Minibinder design against an actinomycete ferredoxin subunit

This site on the nitrite reductase/ring-hydroxylating ferredoxin subunit from Actinomycetes poses a mixed chemical problem. Positively charged arginines share the surface with small hydroxyl side chains, loop backbone and a few hydrophobic groups, and any polar group that a binder covers must give up some of its water.

Target sequence: MTTARMHDVCATDDIAPGSMRLVQVGSTPVLLLRGTNGEFRALRNSCAHMGAALSEGRFQTKMDSDGNGSYQVSDHDEVIRCPWHGYEFDIDSGQCAGDGRVRVKAYQVTTEGGRVLIGR

Starting minibinder, 67 residues: QPPPGFNPPFKDPEERVRFHDEVHDAADERTDREAARRGLRTDAEIGRLWEEIYGRTAAEYKRRYRQ

Backbone model:
Amino acid sequence: MTTARMHDVCATDDIAPGSMRLVQVGSTPVLLLRGTNGEFRALRNSCAHMGAALSEGRFQTKMDSDGNGSYQVSDHDEVIRCPWHGYEFDIDSGQCAGDGRVRVKAYQVTTEGGRVLIGR
Amino acid sequence: QPPPGFNPPFKDPEERVRFHDEVHDAADERTDREAARRGLRTDAEIGRLWEEIYGRTAAEYKRRYRQ
């Protein structure tokens, strides 16, 4: 039997849409992102390529996606861009844009009573 | 493209992801134990500890895979 324990990490209002925050789920550093649609997503705070902290990268929202030199065929709404090599991971699935074999772990996240809960 | 220097010997992306997950799972577990032992309470303290343990754990696992 496998049981994920839900951890209360913050209030929903602590994170504006289009923003992210590094949170601790137990001792595990987890990147909590809030999409511009208001929904919460949670990813392992480490790029699957070389381990760079994604919290030091750039959360690219639909409002922000028009100006960099990155060339990729993207079907993703919003991504976290790794600070070292520019790998971009879909905030919902953790899957690397343009290479689905590369991914970071996505954690279960829910909201309840104005709180954000992350399963580990 | 990956930078020159440290580059795991894994050409297969699935092996790199597995290595990445294994190292992080180990670092999480080790940090849970050490943070509890030290009585750490703040995110800043725990985060610094995690970074230290992750770095050592990653180096350890890299040596094991190169054998």
């Amino acid at each position: 039997m496998t049981t994920a324990r839900m951890h209360d990490v913050c209030a929903t209002d602590d994170i504006a849409p289009g923003s992210m925050r590094l949170v601790q789920v137990g001792s595990t550093p987890v990147l909590l992102l809030r999409g511009t649609n208001g929904e919460f997503r949670a990813l392992r705070n480490s790029c699957a390529h070389m381990g760079a902290a994604l919290s030091e990268g750039r959360f690219q929202t639909k409002m922000d996606s028009d100006g960099n030199g990155s060339y990729q065929v993207s079907d993703h709404d919003e991504v976290i861009r790794c600070p070292w090599h520019g790998y971009e991971f879909d905030i919902d699935s953790g899957q690397c844009a343009g290479d689905g074999r590369v991914r970071v772990k996505a954690y279960q996240v829910t909201t309840e009573g104005g709180r954000v809960l992350i399963g580990r | 493209q990956p930078p020159p220097g440290f580059n795991p010997p894994f050409k297969d992306p699935e092996e790199r992801v597995r290595f990445h997950d294994e190292v992080h799972d180990a670092a999480d577990e080790r940090t849970d134990r050490e943070a509890a032992r030290r009585g750490l309470r703040t995110d800043a303290e725990i985060g610094r500890l995690w970074e230290e343990i992750y770095g050592r754990t990653a180096a350890e696992y890299k040596r094991r895979y190169r054998q």

The binder meets the site with an N-terminal loop and two helices. Every structure and every effect on binding described here comes from computational prediction, and none is measured. Each design is made from, and compared with, the best one so far, called the parent.

1. Here is what D28E+W50S is predicted to do to this binder: it leaves affinity about unchanged. In helix 1, Asp28 hydrogen-bonds to target Thr28, while the longer Glu gives up that bond and reaches target Arg44, Arg120 and Tyr107. In helix 2, Ser50 loses the packing of Trp against target Pro29. A gain and a loss may cancel, and neither change is kept.

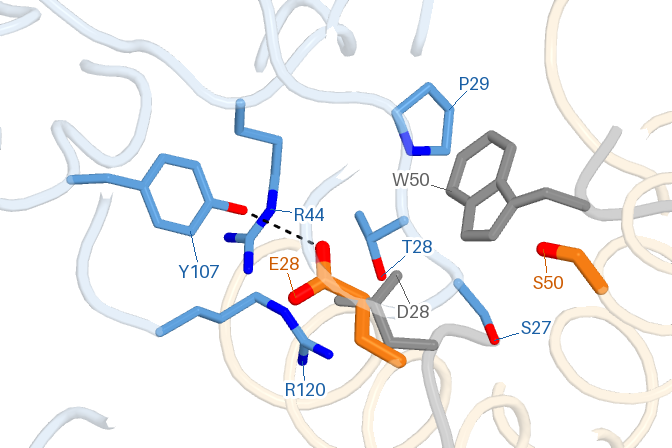
D28E+W50S, with old side chains in gray, new ones in orange and target residues, including Thr28, Pro29, Arg44 and Arg120, in blue. The close-ups each come from a single predicted structure, whose polar contacts are dashed; some don't hold up in repeat predictions, and the text doesn't count them.

2. Versus the parent, P13E+D32G is predicted to be the weaker binder. In the parent's first helix, Pro13 rests against target Arg101, and Asp32 bonds to target Ser27 and pairs with Arg120. The variant cannot be placed reliably. Glycine removes the carboxylate and tends to loosen a helix, a plausible cause, though P13E may contribute.

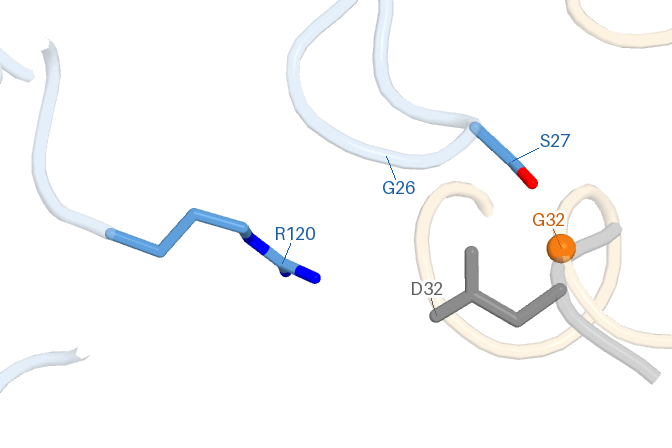
D32G beside target Gly26, Ser27 and Arg120.

3. In terms of predicted binding, Q1M+R16T+D28N is a step backward. Binder Gln1 has no lasting contact, but Arg16 hydrogen-bonds to the backbone of target His49, and Asp28 to target Thr28. No dependable arrangement emerges for the variant. Thr is probably too short to replace Arg, and Asn removes a negative charge near a basic surface.

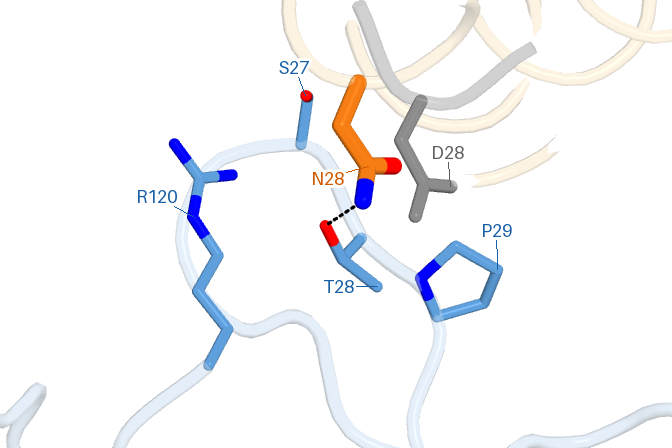
D28N with target Ser27, Thr28, Pro29 and Arg120.

4. When G5A+V17T+H24N is compared with the parent, its computed binding is judged far better. Val17 in helix 1 only grazes the target, whereas Thr, similar in shape but carrying a hydroxyl, hydrogen-bonds to the backbone of target Arg101 and Arg103. Ala5 gives the binder's loop a new contact with target Met50, and Asn24 stays against target Arg44 without the bond that His makes to Ser46. Binder Glu14 and Asp28 also gain salt bridges, to target Arg101 and Arg44 respectively. The Thr17 bonds are an attractive explanation, but no change is tested alone. This design becomes the parent.

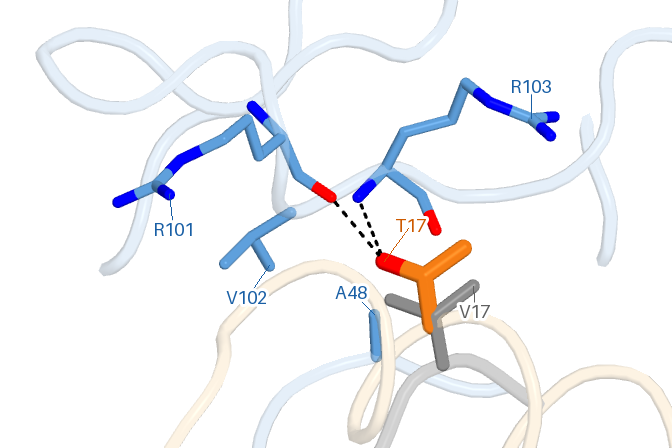
V17T with target Ala48, Arg101, Val102 and Arg103.

5. With F6M+D21V+T31N, modelled engagement with the target fades sharply. In the parent, Phe6 brushes target His49 and Met50, Asp21 forms a salt bridge with target Arg44, and Thr31 lies against target Ser27. The variant's placement is uncertain, but Val cannot pair with an arginine, which may account for much of the loss.

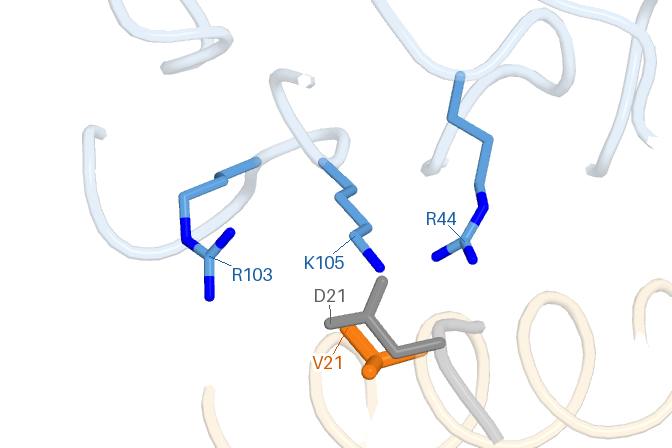
D21V, laid onto the parent's pose, near target Arg44, Arg103 and Lys105.

6. P3W+N24E+I46D is predicted to lower affinity greatly. The parent's Pro3 lies at the edge of target Trp84, Asn24 against target Arg44, and Ile46, in helix 2, against target Ser27. The variant finds no convincing fit. Extra acids evidently do not guarantee a gain on this basic surface, and Asp may be a poor substitute for the nonpolar packing of Ile.

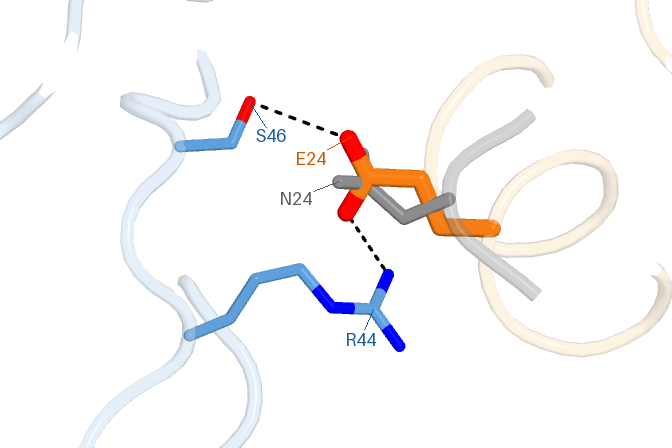
N24E beside target Arg44 and Ser46.

7. Versus the parent, D21S+N24H+T31V is expected to be much the weaker binder. Ser21 removes a charge that pairs with target Arg44, His24 restores the starting residue beside that arginine, and Val31 removes a hydroxyl next to target Ser27. The new contacts are unresolved. Losing Asp21 is again a suspect, though position 31 also changes both times.

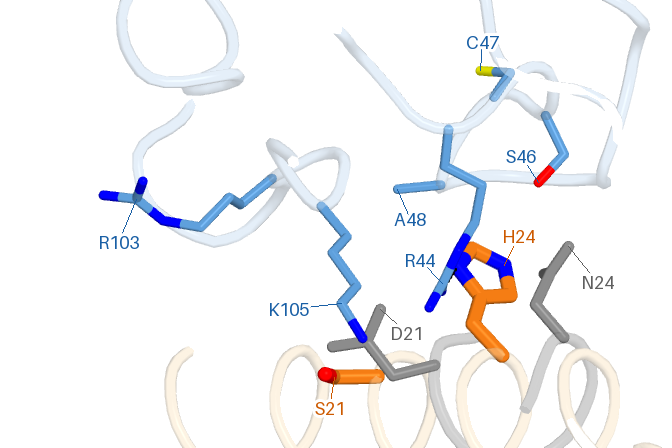
N24H and D21S with target residues including Arg44, Ser46 and Arg103.

8. For computed binding, F6L+E14N+D21S is a long step backward. The parent's Glu14 and Asp21 form salt bridges with target Arg101 and Arg44, and both become neutral, while Leu6 removes an aromatic ring near target His49 and Met50. With no trustworthy model of the complex, weaker charge pairing is a reasonable inference only.

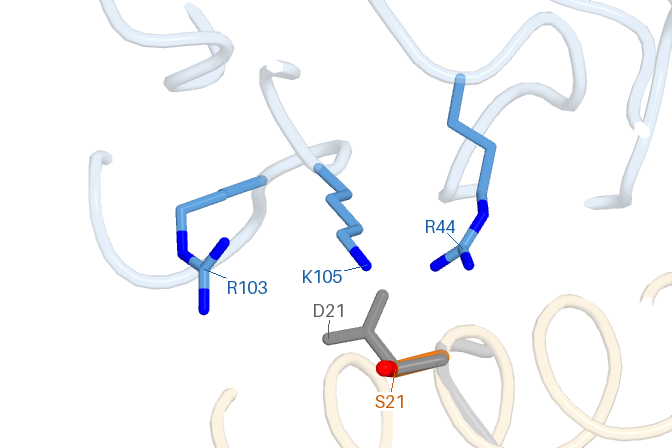
D21S, superposed on the parent's pose, with target Arg44, Arg103 and Lys105.

9. Set against the parent, N7F+D28N+T31Y is judged far worse in predicted binding. Binder Asn7 touches target Met50, Asp28 engages target Thr28 and Arg44, and Thr31 meets target Ser27. The variant has no well-defined position. Asn28 cannot keep the salt bridge, and the new rings may be too bulky for places held by small residues.

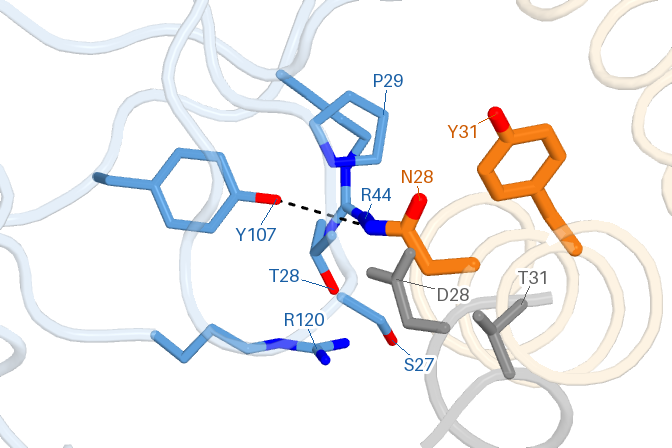
D28N and T31Y with target residues including Ser27, Thr28, Arg44 and Arg120.

10. The predicted engagement of D21E+D25Q falls away steeply. Binder Asp21 and Asp25, a helical turn apart, both pair with target Arg44. Glu keeps the charge but extends it, Gln drops it, and the complex is no longer modelled with confidence. This suggests that the arginine needs acids at a particular reach.

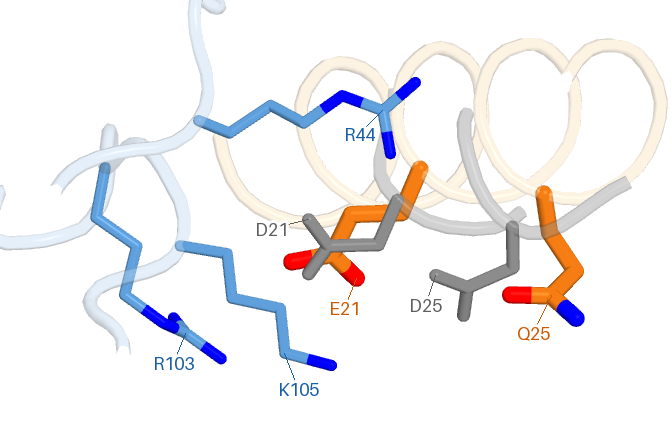
D21E+D25Q near target Arg44, Arg103 and Lys105.

11. Here is what A5L+E14D+T17W does in the model: it lowers affinity a great deal. Trp17 leans on target Arg103 but lacks the backbone hydrogen bonds of Thr, and Asp14 loses hold of target Arg101. Leu5 touches target His49 as well as Met50, yet binder Arg16 and Tyr54 lose their bonds to target His49 and Ser46. The large indole may push the helix out of position.

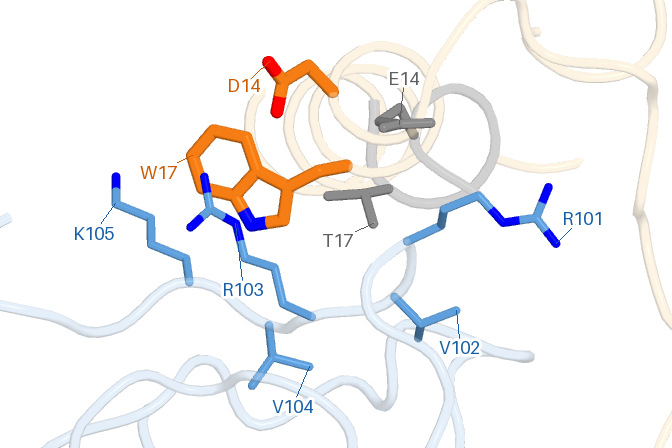
T17W and E14D beside the target segment from Arg101 to Lys105.

12. Versus the parent, P3T+D25E is predicted to bind far more weakly. Binder position 3 makes only glancing contact as either Pro or Thr. Glu25 fails to keep the salt bridge from Asp to target Arg44, binder Asp21 loses its bridge too, and the bond from Tyr54 to target Ser46 goes. The likeliest reading is that side-chain length matters here even when charge is preserved.

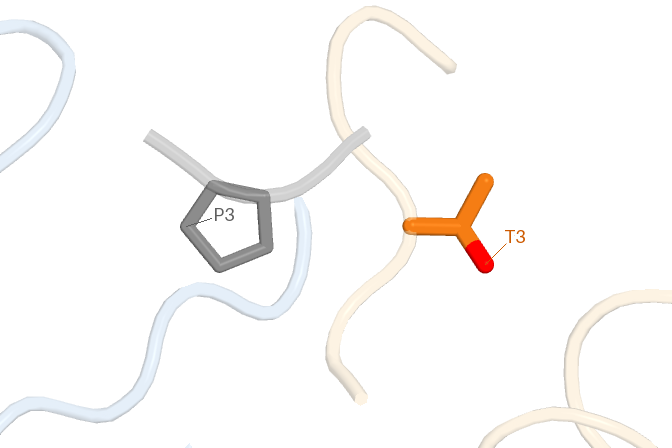
P3T, with the parent laid onto the new pose and no target residue near enough to draw.

13. In terms of modelled binding, F6Y+N24I+A35H is a large setback. Tyr6 adds a hydroxyl near target His49 and Met50, Ile24 puts a branched hydrocarbon where Asn meets target Arg44, and binder Ala35 has no regular partner to lose. The variant docks ambiguously, so the contacts cannot identify a cause.

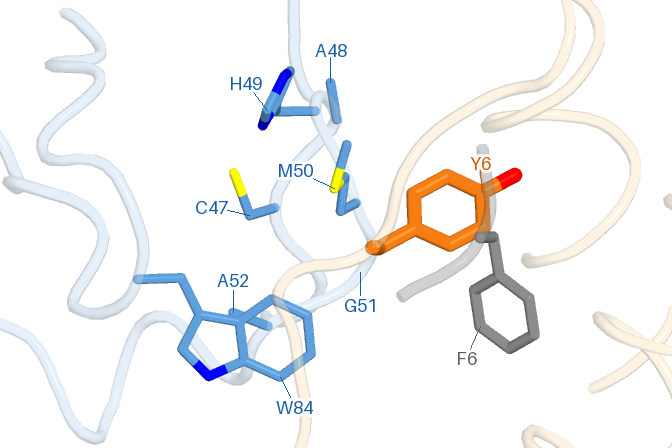
F6Y, laid onto the parent's pose, with target residues including His49, Met50 and Trp84.

14. Compared with the parent, A5E+W50R is judged worse in computed binding. Glu5 still contacts target Met50 and Arg50 still contacts target Pro29, but each now sets a charged residue against a nonpolar partner, which may be unfavorable. The links from binder Glu14 to target Arg101 and from binder Tyr54 to target Ser46 also disappear.

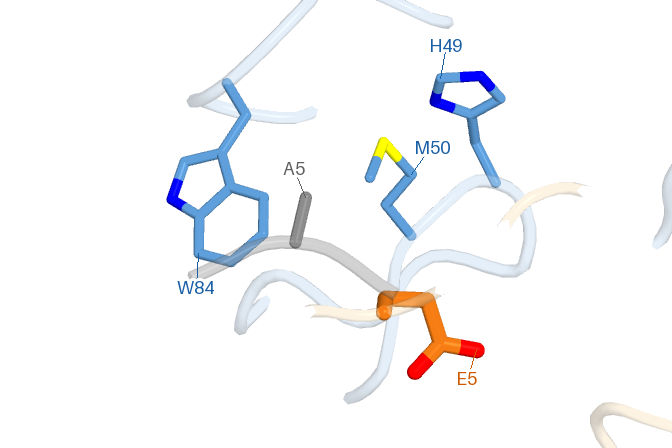
A5E with target His49, Met50 and Trp84.

15. With T17I+H20N, engagement is expected to weaken severely. The parent's His20 nestles against target Arg44 and Ser46 to Ala48, bonding to Ser46 and to the backbone there. Asn probably cannot fill the same space, and Ile17 has no hydroxyl for the backbone of target Arg101 and Arg103. No reliable complex results, and either change could be responsible.

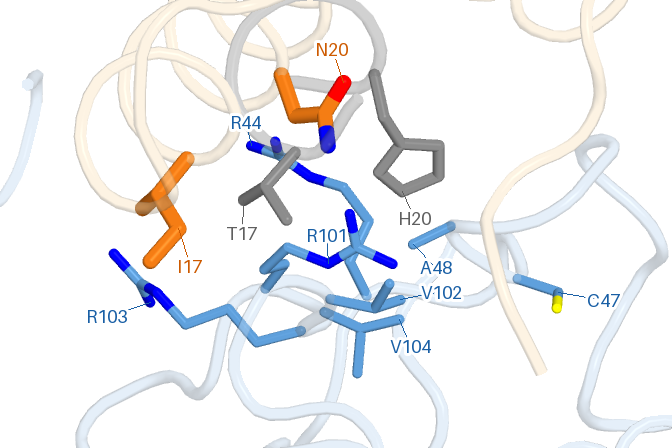
T17I+H20N with target residues including Arg44, Cys47, Arg101 and Arg103.

16. P3K+Y54S lowers predicted affinity. Lys3, like Pro, only skims target Trp84. In helix 2, Tyr54 reaches target Ser46 with a hydrogen bond, whereas the short Ser makes no stable contact. Losing that bond, or the bulk of the ring, may explain the decline.

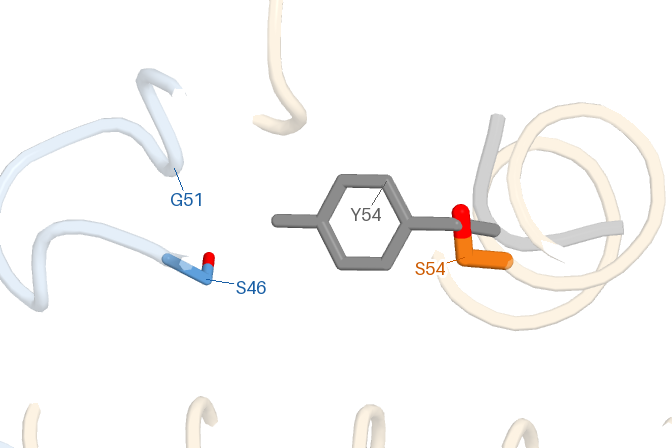
Y54S with target Ser46 and Gly51.

17. Versus the parent, E14D+K62Q is predicted to be the stronger binder. Asp14 keeps both the packing and the salt bridge of Glu with target Arg101, while position 62 in helix 2 has no steady contact either way. The binder's loop gains contacts: Pro4 meets target Met50, Ala5 forms a backbone-to-backbone hydrogen bond with it, and Phe6 meets target Ala48. The bond from Tyr54 to target Ser46 is lost, so it appears dispensable. The shorter acid may seat the binder more closely, but K62Q is not separated from it, and Asp14 loses its partner in the different setting of design 11. This design becomes the parent.

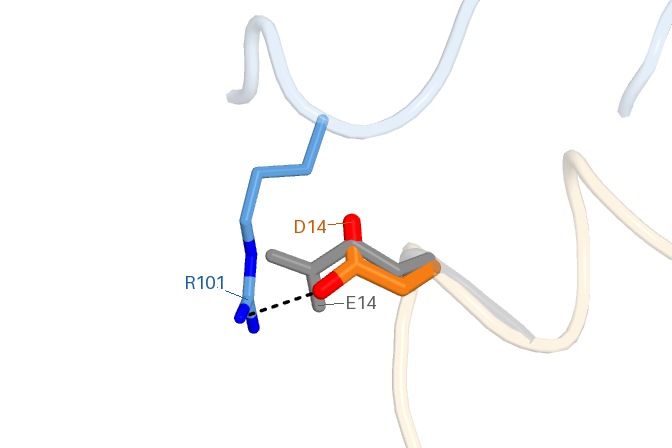
E14D beside target Arg101.

18. In terms of predicted binding, A5P+R16M+T17N is a major step backward. Pro5 has no amide hydrogen and loses the backbone bond to target Met50, and neighboring Pro4 and Phe6 lose packing. Met16 still touches target Val102 but cannot reproduce the bonds from Arg to the backbone of target Ala48 and His49. Asn17 preserves the contacts of Thr, so the other two changes are the likelier causes.

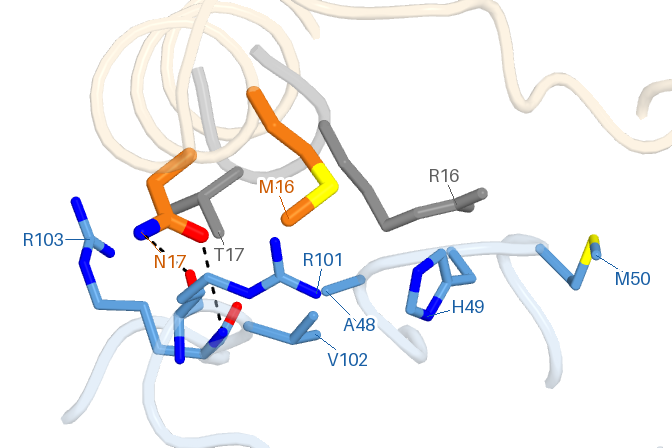
R16M and T17N with target Ala48 to Met50 and Arg101 to Arg103.

The best overall is design 17, which carries G5A+E14D+V17T+H24N+K62Q. It is predicted to bind far better than the start, with a confidently modelled interface.

Final sequence: QPPPAFNPPFKDPDERTRFHDEVNDAADERTDREAARRGLRTDAEIGRLWEEIYGRTAAEYQRRYRQ

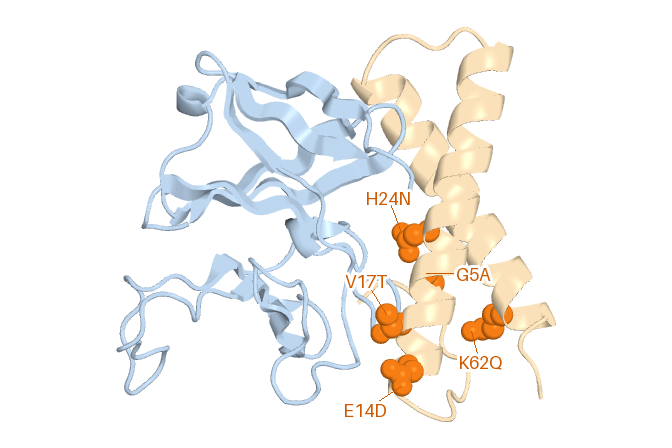
The final complex, with the target in pale blue, the binder in pale orange and side chains that differ from the start as orange spheres.

The predictions favor a binder whose first helix places acids precisely against the target's arginines: Asp21 and Asp25 at Arg44, Asp14 at Arg101, and Asp32 at Arg120, with another acid at position 28 beside target Thr28. They also favor side chains that hydrogen-bond to target backbone, namely Arg16, a small polar residue such as Thr17, and His20, with a compact polar Asn24 nearby. Around this core, the binder's loop fits against target Met50 through Phe6 and an Ala5 with its backbone amide available, while Ile46 and Trp50 supply packing from helix 2.

Because the changes come in groups, preferences at single positions remain inferences. On that basis, the predictions argue against neutralizing the interface acids, lengthening those at 21 and 25, putting a bulky hydrophobic residue at 17, placing proline or a charge at 5, or shrinking Arg16, His20 or Tyr54.